The target is an EfeO-type cupredoxin-like domain-containing protein from a Thermoleophilaceae bacterium, or possibly one domain of that protein. Our site is a patch of strands and neighbouring loops, rich in acidic side chains.

Here is the target sequence: MPLQITGVITDRSVTISPDGFGAGPVVITIANETKDSHTLTLEGPRVSERVGPINPADTAAIQKTLPEGEYTVTTATANDEGDIDPGKIKVGPERESGSGELLLP

The binder is a nanobody of 117 residues, which starts as: QVQLQESGGGLVEAGGSLRLSCLGSGLISSLFKVGWFRQAPGKEREFVASIIIKYGSTNYADSVKGRFTISRDNAKNTVYLQMSSLKPEDTAVYYCAGRAEGKPRVWGQGTQVTVSS

Here is the predicted structure of the unmutated complex.
Amino acid sequence: MPLQITGVITDRSVTISPDGFGAGPVVITIANETKDSHTLTLEGPRVSERVGPINPADTAAIQKTLPEGEYTVTTATANDEGDIDPGKIKVGPERESGSGELLLP
Amino acid sequence: QVQLQESGGGLVEAGGSLRLSCLGSGLISSLFKVGWFRQAPGKEREFVASIIIKYGSTNYADSVKGRFTISRDNAKNTVYLQMSSLKPEDTAVYYCAGRAEGKPRVWGQGTQVTVSS
């Protein structure tokens, strides 16, 4: 079952919650809380996904399996690129039953 | 603080090509985003193109899509705007602007591009 992640485009930044989790399938649902339409891009070591334009007060989703790595979530308008800071995601290893991992004492 | 300086402007015939350069005084790899803007006499400054420095993602104003290409060369510490199929309405002062995360945008001094008919 994919991990559910929320993204929000604000006038200052793209916020992502949670922004740290293990590798595997995700659904990132992005809400646009600004008054402009935005195209949103998720980029990482082997991933480049673009969605939008996302109209004001609307949402869009990215469904993707994310390998371990660091990811940046950026946004842009068609004609006026605001100063919106990127969101960042740290994707760690996926820990699974059957890996044989030992707990520390 | 990175300071930015544009170069490569000049006079060019309509239909011609020109490449603008934006050179950083510090590493442009420390910036999140670099963009090009332009301002014609009597008009407001308008967005032309931008690039996300880390991943190379680009964005363009509708008026320049298909004709202009923004790129970066981190080894030369430079962002470029390749302009082709130039039109008289592209005549303007072109500004490079850069931004680090959480910092205000910094602007270059501008370079004049004049497209003659």
């Amino acid at each position: 079952m994919p991990l559910q992640i929320t993204g929000v485009i604000t006038d200052r930044s793209v916020t992502i919650s949670p922004d740290g989790f293990g590798a595997g399938p995700v659904v990132i649902t992005i809400a646009n809380e600004t008054k402009d339409s935005h195209t949103l891009t998720l980029e990482g070591p082997r991933v480049s996904e673009r969605v939008g334009p996302i109209n004001p007060a609307d949402t869009a989703a990215i469904q993707k399996t994310l390998p371990e790595g660091e990811y940046t979530v950026t946004t842009a308008t068609a004609n006026d690129e605001g100063d919106i800071d990127p969101g960042k995601i740290k994707v760690g290893p996926e820990r699974e039953s059957g890996s044989g991992e030992l707990l520390l004492p | 603080q990175v300071q930015l300086q544009e170069s490569g402007g000049g006079l060019v015939e309509a239909g011609g090509s020109l490449r603008l350069s934006c050179l950083g005084s510090g590493l442009i790899s420390s910036l999140f985003k670099v963009g090009w803007f332009r301002q014609a006499p009597g008009k407001e400054r308008e967005f032309v193109a931008s690039i996300i420095i880390k991943y190379g993602s680009t964005n363009y104003a509708d008026s320049v899509k298909g004709r202009f290409t923004i790129s970066r060369d981190n080894a030369k510490n430079t962002v470029y705007l390749q302009m082709s199929s130039l039109k008289p309405e592209d005549t303007a002062v072109y500004y490079c602007a850069g931004r680090a995360e959480g910092k205000p945008r910094v602007w270059g001094q501008g370079t004049q591009v004049t497209v003659s008919s």

Numbering runs sequentially along each chain and follows no antibody scheme. Every structure and every verdict on binding here is computed, and nothing has been measured. Each variant is built on the best design so far, which we call the template, and is compared with it. Changes are always in the binder.

We begin in CDR2 with S57R, replacing a serine that hydrogen-bonds to target E43. The variant scores level with the template, so we keep the serine. The arginine forms a salt bridge with E43 and reaches target T41 and T74, but it also sits near target R50, where repulsion may cancel the benefit.

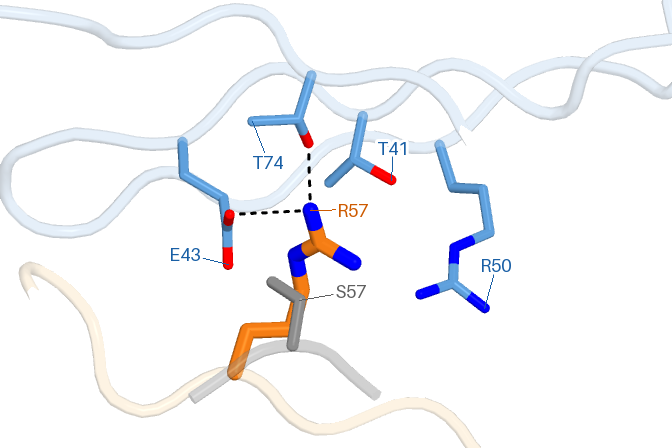
S57R beside target T41, E43, R50 and T74, with the old side chain gray, the new one orange and target residues blue. These views use one predicted model apiece and draw its polar contacts as dashes; a bond that most other predictions lack is treated as absent in the text.

In CDR3, R99Y and R105Y replace two arginines that form salt bridges with target D83; R99 also pairs with target D85. Predicted affinity falls sharply. The nanobody can no longer be placed reliably, so we have no new contacts to read. Removing both positive charges beside an acidic loop is a plausible cause.

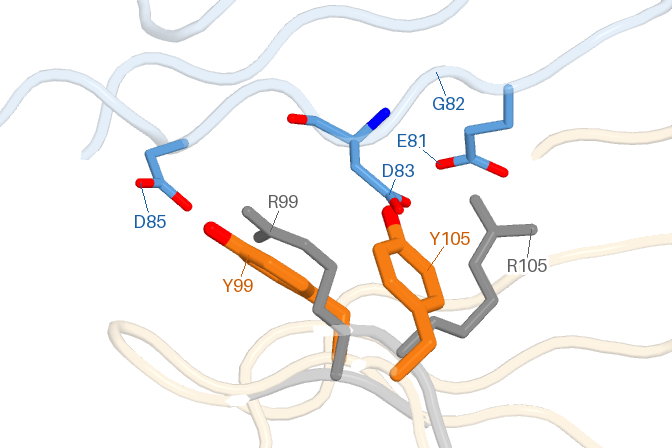
R99Y and R105Y, laid onto the template's pose, near target E81, G82, D83 and D85.

Now S57R returns together with I52F, also in CDR2. The serine bonds to target E43, and the isoleucine rests on target T74. This pair is predicted to improve binding and becomes the template. F52 stays on T74, R57 bridges to E43, and binder K54 gains a salt bridge with target E70. Since S57R alone made little difference, the phenylalanine seems to tip the balance, by itself or in concert with the arginine.

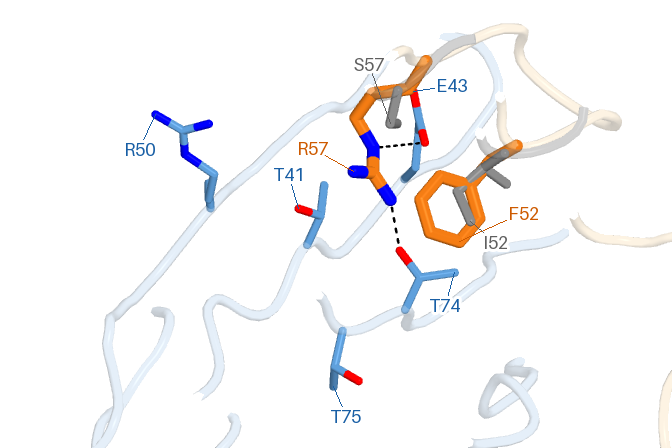
I52F and S57R with target T41, E43, R50 and T74.

V34M alters a CDR1 residue that has no consistent contact with the target. Predicted binding is essentially unchanged, and the valine stays. Methionine makes no lasting contact either, which is probably why the swap matters so little.

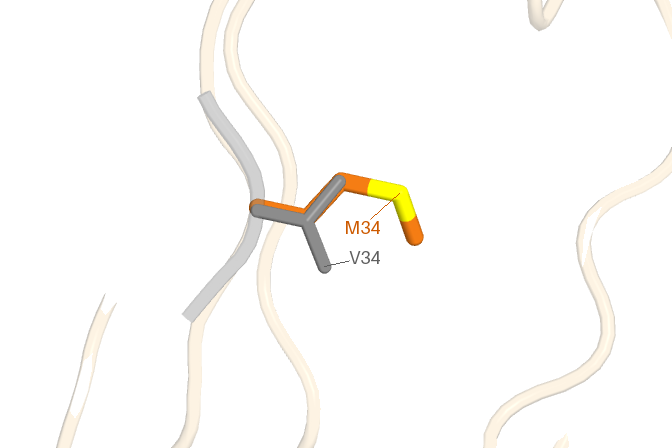
V34M, with no target residue near enough to draw.

Next come Y55I in CDR2 and G102D in CDR3. The tyrosine lies against target E43, G44 and P45 and hydrogen-bonds to the backbone of target E70, while the glycine's backbone bonds to target D85. The result is a large predicted loss. I55 only grazes the target, the bridge from binder K54 disappears, and D102 puts a negative charge beside D85. Lost packing and repulsion could both contribute.

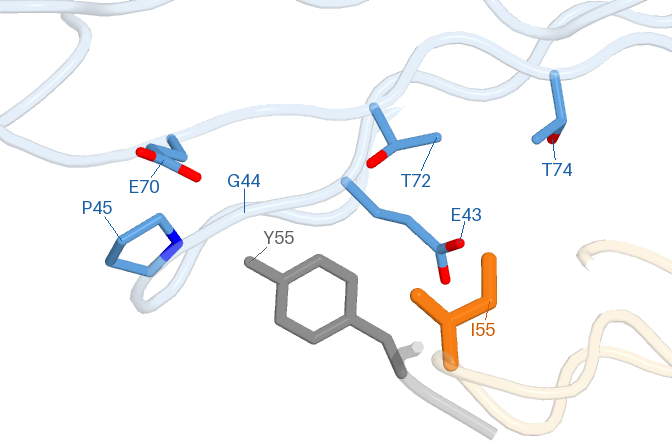
Y55I among target E43, G44, P45 and E70.

Consider S50N in CDR2 with R99F in CDR3. The serine just brushes target D80, whereas the arginine holds salt bridges with target D83 and D85. Predicted affinity rises, and both changes join the template. N50 hydrogen-bonds to D80, and F99 makes only light contact with the loop. Meanwhile binder F37 settles against D80, and binder R105 adds hydrogen bonds to D80 and D83. The loop may be seated better overall, though we cannot credit either change alone.

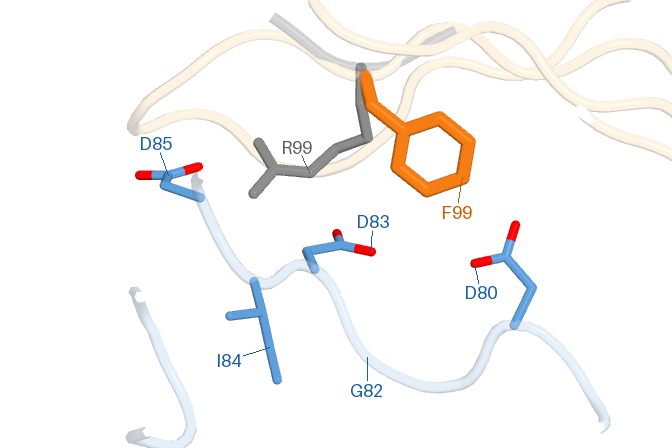
R99F beside target D80, G82, D83, I84 and D85.

F99Y adds a hydroxyl to that ring, which skims target D80, G82 and D83. The variant scores below the template. Tyrosine packs against D83 and gains a hydrogen bond to target D85, so the contacts do not explain the result.

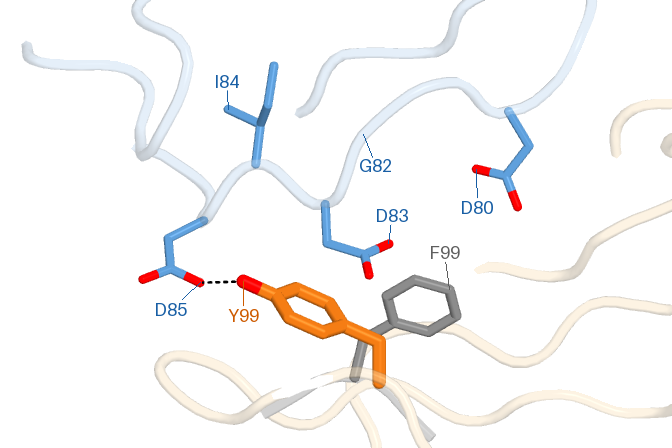
F99Y with target D80, G82, D83 and D85.

What about two smaller side chains, F32L in CDR1 and F52V in CDR2? F32 leans on target D85 and P86, and F52 on target T74. Together these changes are predicted to impair binding. L32 touches T74 and P86, but V52 leaves T74 and scarcely reaches target E43, and binder R105 loses a backbone hydrogen bond to target D83. The smaller pair may cover this surface less well.

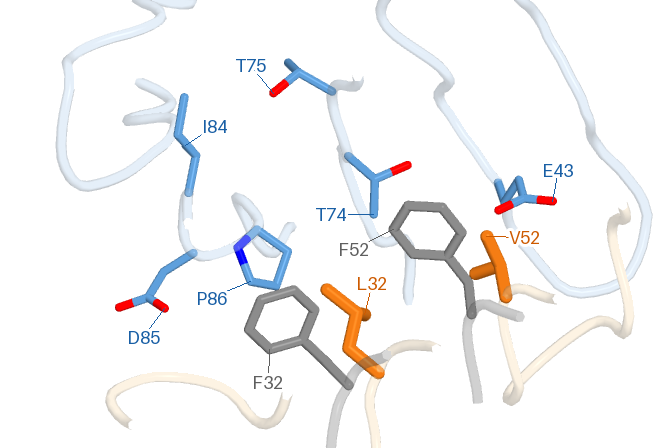
F32L and F52V near target E43, T74, D85 and P86.

F32W enlarges the ring on target D85 and P86. With it comes R57K, replacing the arginine that contacts target T41, E43 and T74. We get a predicted loss. W32 lies on T74 and P86, while K57 keeps touching E43 without the salt bridge, loses both threonines and remains near target R50. Either the added bulk or the lysine's poorer contacts could be responsible.

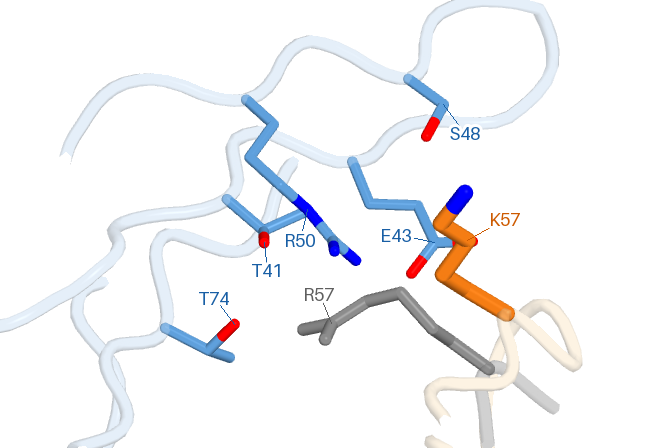
R57K among target T41, E43, S48, R50 and T74.

R105Q is a single change in CDR3. This arginine forms a salt bridge with target D83 and hydrogen-bonds to the backbone of target D80 and G82. Predicted affinity falls. Glutamine makes only glancing contact with target E81 and D83, suggesting that the acidic loop favors arginine's charge, reach and multiple hydrogen-bond donors.

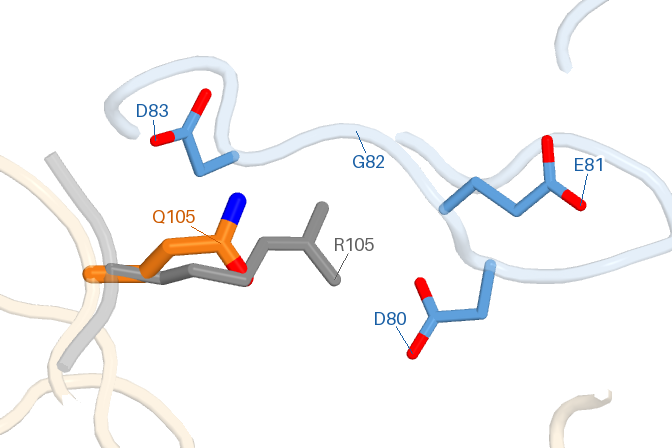
R105Q beside target D80, E81, G82 and D83.

Back in CDR2, Y55R puts a positive charge in place of the ring that covers target E43, G44 and P45 and bonds to the backbone of target E70. It scores far below the template, and no dependable pose emerges. Despite the nearby glutamates, this spot seems to call for tyrosine's flat ring and hydroxyl more than for an opposite charge.

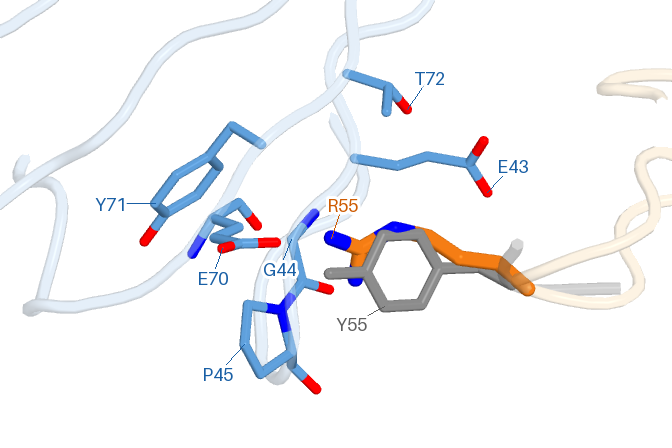
Y55R, laid onto the template's pose, near target E43, G44, P45 and E70.

F52M and Y55L exchange two aromatic residues for aliphatic ones, the first on target T74 and the second on the stretch from target E43 to P45. The combination is predicted to impair binding. M52 still meets T74, but L55 retains only E43, and binder K54 loses its bridge to target E70. The contacts point toward position 55, although the variant does not separate the two changes.

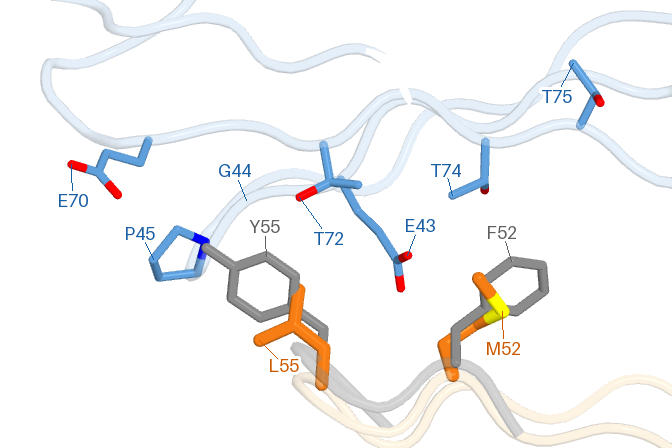
F52M and Y55L with target E43, G44, P45, E70 and T74.

Now take R57Q with E101D. The arginine bridges to target E43, and the CDR3 glutamate lies against target D85 and P86 while pairing with target K88. Here the predicted loss is large. Q57 hydrogen-bonds to E43 and target S48 but has no salt bridge. D101 keeps K88, yet its charge sits close to D85. Repulsion from the shorter acid may contribute, as may the loss of arginine's wider contacts.

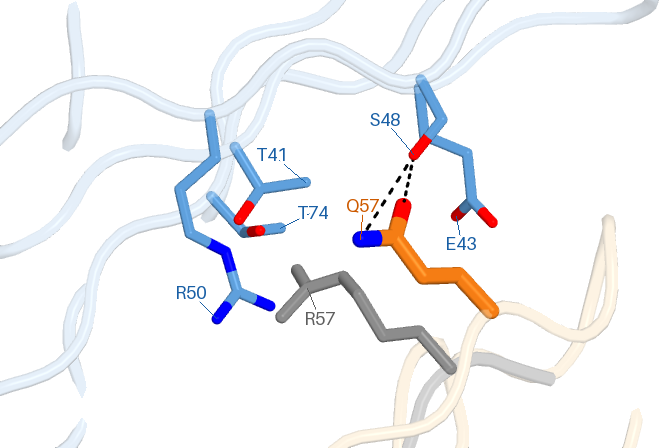
R57Q near target T41, E43, S48, R50 and T74.

F52L, on its own, replaces the ring resting on target T74. It brings a predicted gain, and leucine enters the template. L52 touches target T41 and E43 as well as T74. Binder F32 shifts from target D85 to T74, and binder R57 trades its E43 salt bridge for hydrogen bonds to E43 and target S48. Leucine's shape probably fits these strands better, and that salt bridge appears dispensable.

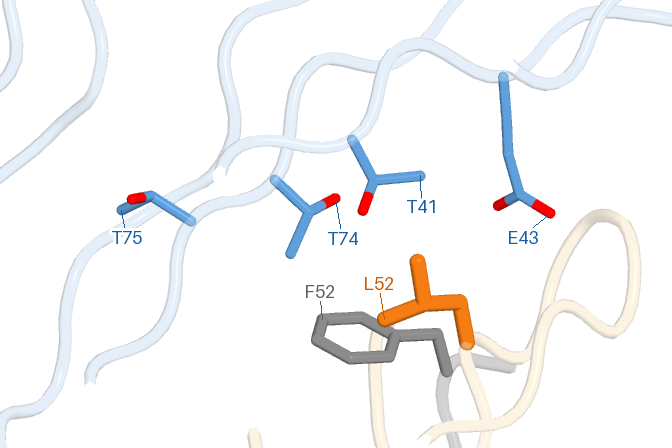
F52L against target T41, E43, T74 and T75.

Y55S and F99I remove a ring from each of CDR2 and CDR3. The tyrosine contacts target E43 to P45 and E70, and the phenylalanine lightly touches target D80, G82 and D83. Predicted affinity drops steeply, with no trustworthy placement of the binder. That fits the other replacements of Y55, though isoleucine at 99 may share the blame.

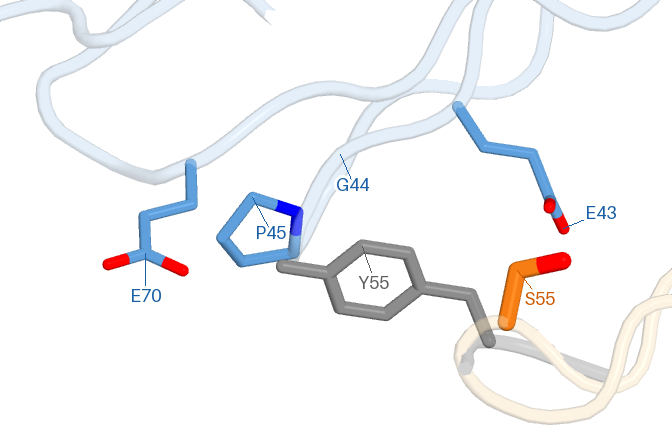
Y55S, laid onto the template's pose, beside target E43, G44, P45 and E70.

F32L now appears alone, changing the CDR1 ring that sits on target T74 and P86. It is predicted to impair binding severely. Leucine touches the same two residues, and binder F99 even gains packing, so the size of the loss is hard to explain from contacts. One clue is that binder E101 ends up near the like charge of target D85, as it did in the earlier variant with L32. The ring may help keep that region properly arranged.

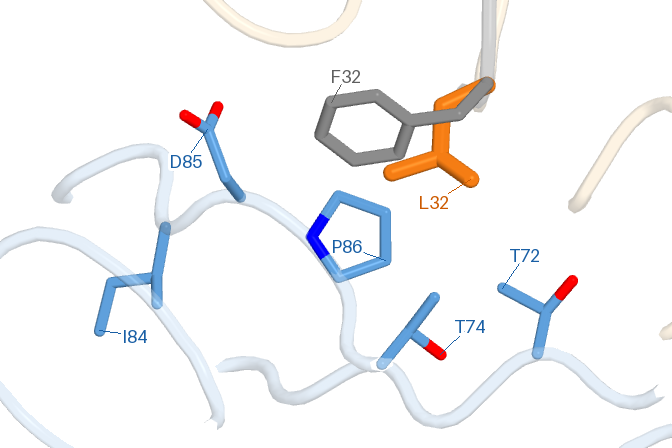
F32L among target T72, T74, I84, D85 and P86.

The best design overall therefore carries S50N, I52L, S57R and R99F. It scores far above the starting nanobody, and its interface is predicted with confidence.

Its sequence is: QVQLQESGGGLVEAGGSLRLSCLGSGLISSLFKVGWFRQAPGKEREFVANILIKYGRTNYADSVKGRFTISRDNAKNTVYLQMSSLKPEDTAVYYCAGFAEGKPRVWGQGTQVTVSS

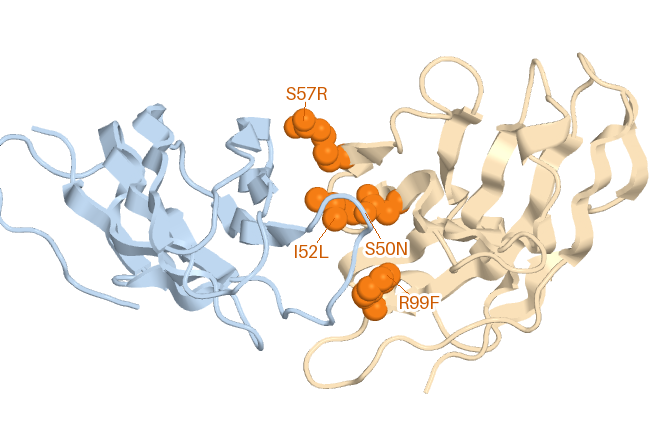
The whole final complex, with the target pale blue, the binder pale orange and side chains that differ from the start as orange spheres.

So what does this target want from a binder? Across the strands and their edges, the predictions favor well-fitted packing: tyrosine at binder position 55 over target E43 to P45, leucine at 52 against target T41, E43 and T74, and phenylalanine at 32 on target T74 and P86. Arginine is the favored residue at 57, though its support comes only from paired changes.

Along the acidic loop, they favor positive charges and hydrogen-bond donors. Binder R105 holds target D83 and the nearby backbone, while binder K33 and N50 engage target D80, backed by the binder's framework residues F37 and F47. Alongside N50, position 99 can do without a charge and prefers phenylalanine to tyrosine. Elsewhere, binder K54 pairs with target E70, binder E101 pairs with target K88, and binder G102 bonds through its backbone to target D85.

The predictions argue against replacing binder Y55, trimming F32 to leucine or neutralizing R105, and more tentatively against crowding target D85 with negative charge. Acidic as this site is, they favor side chains that fit its shape over simply adding salt bridges and hydrogen bonds.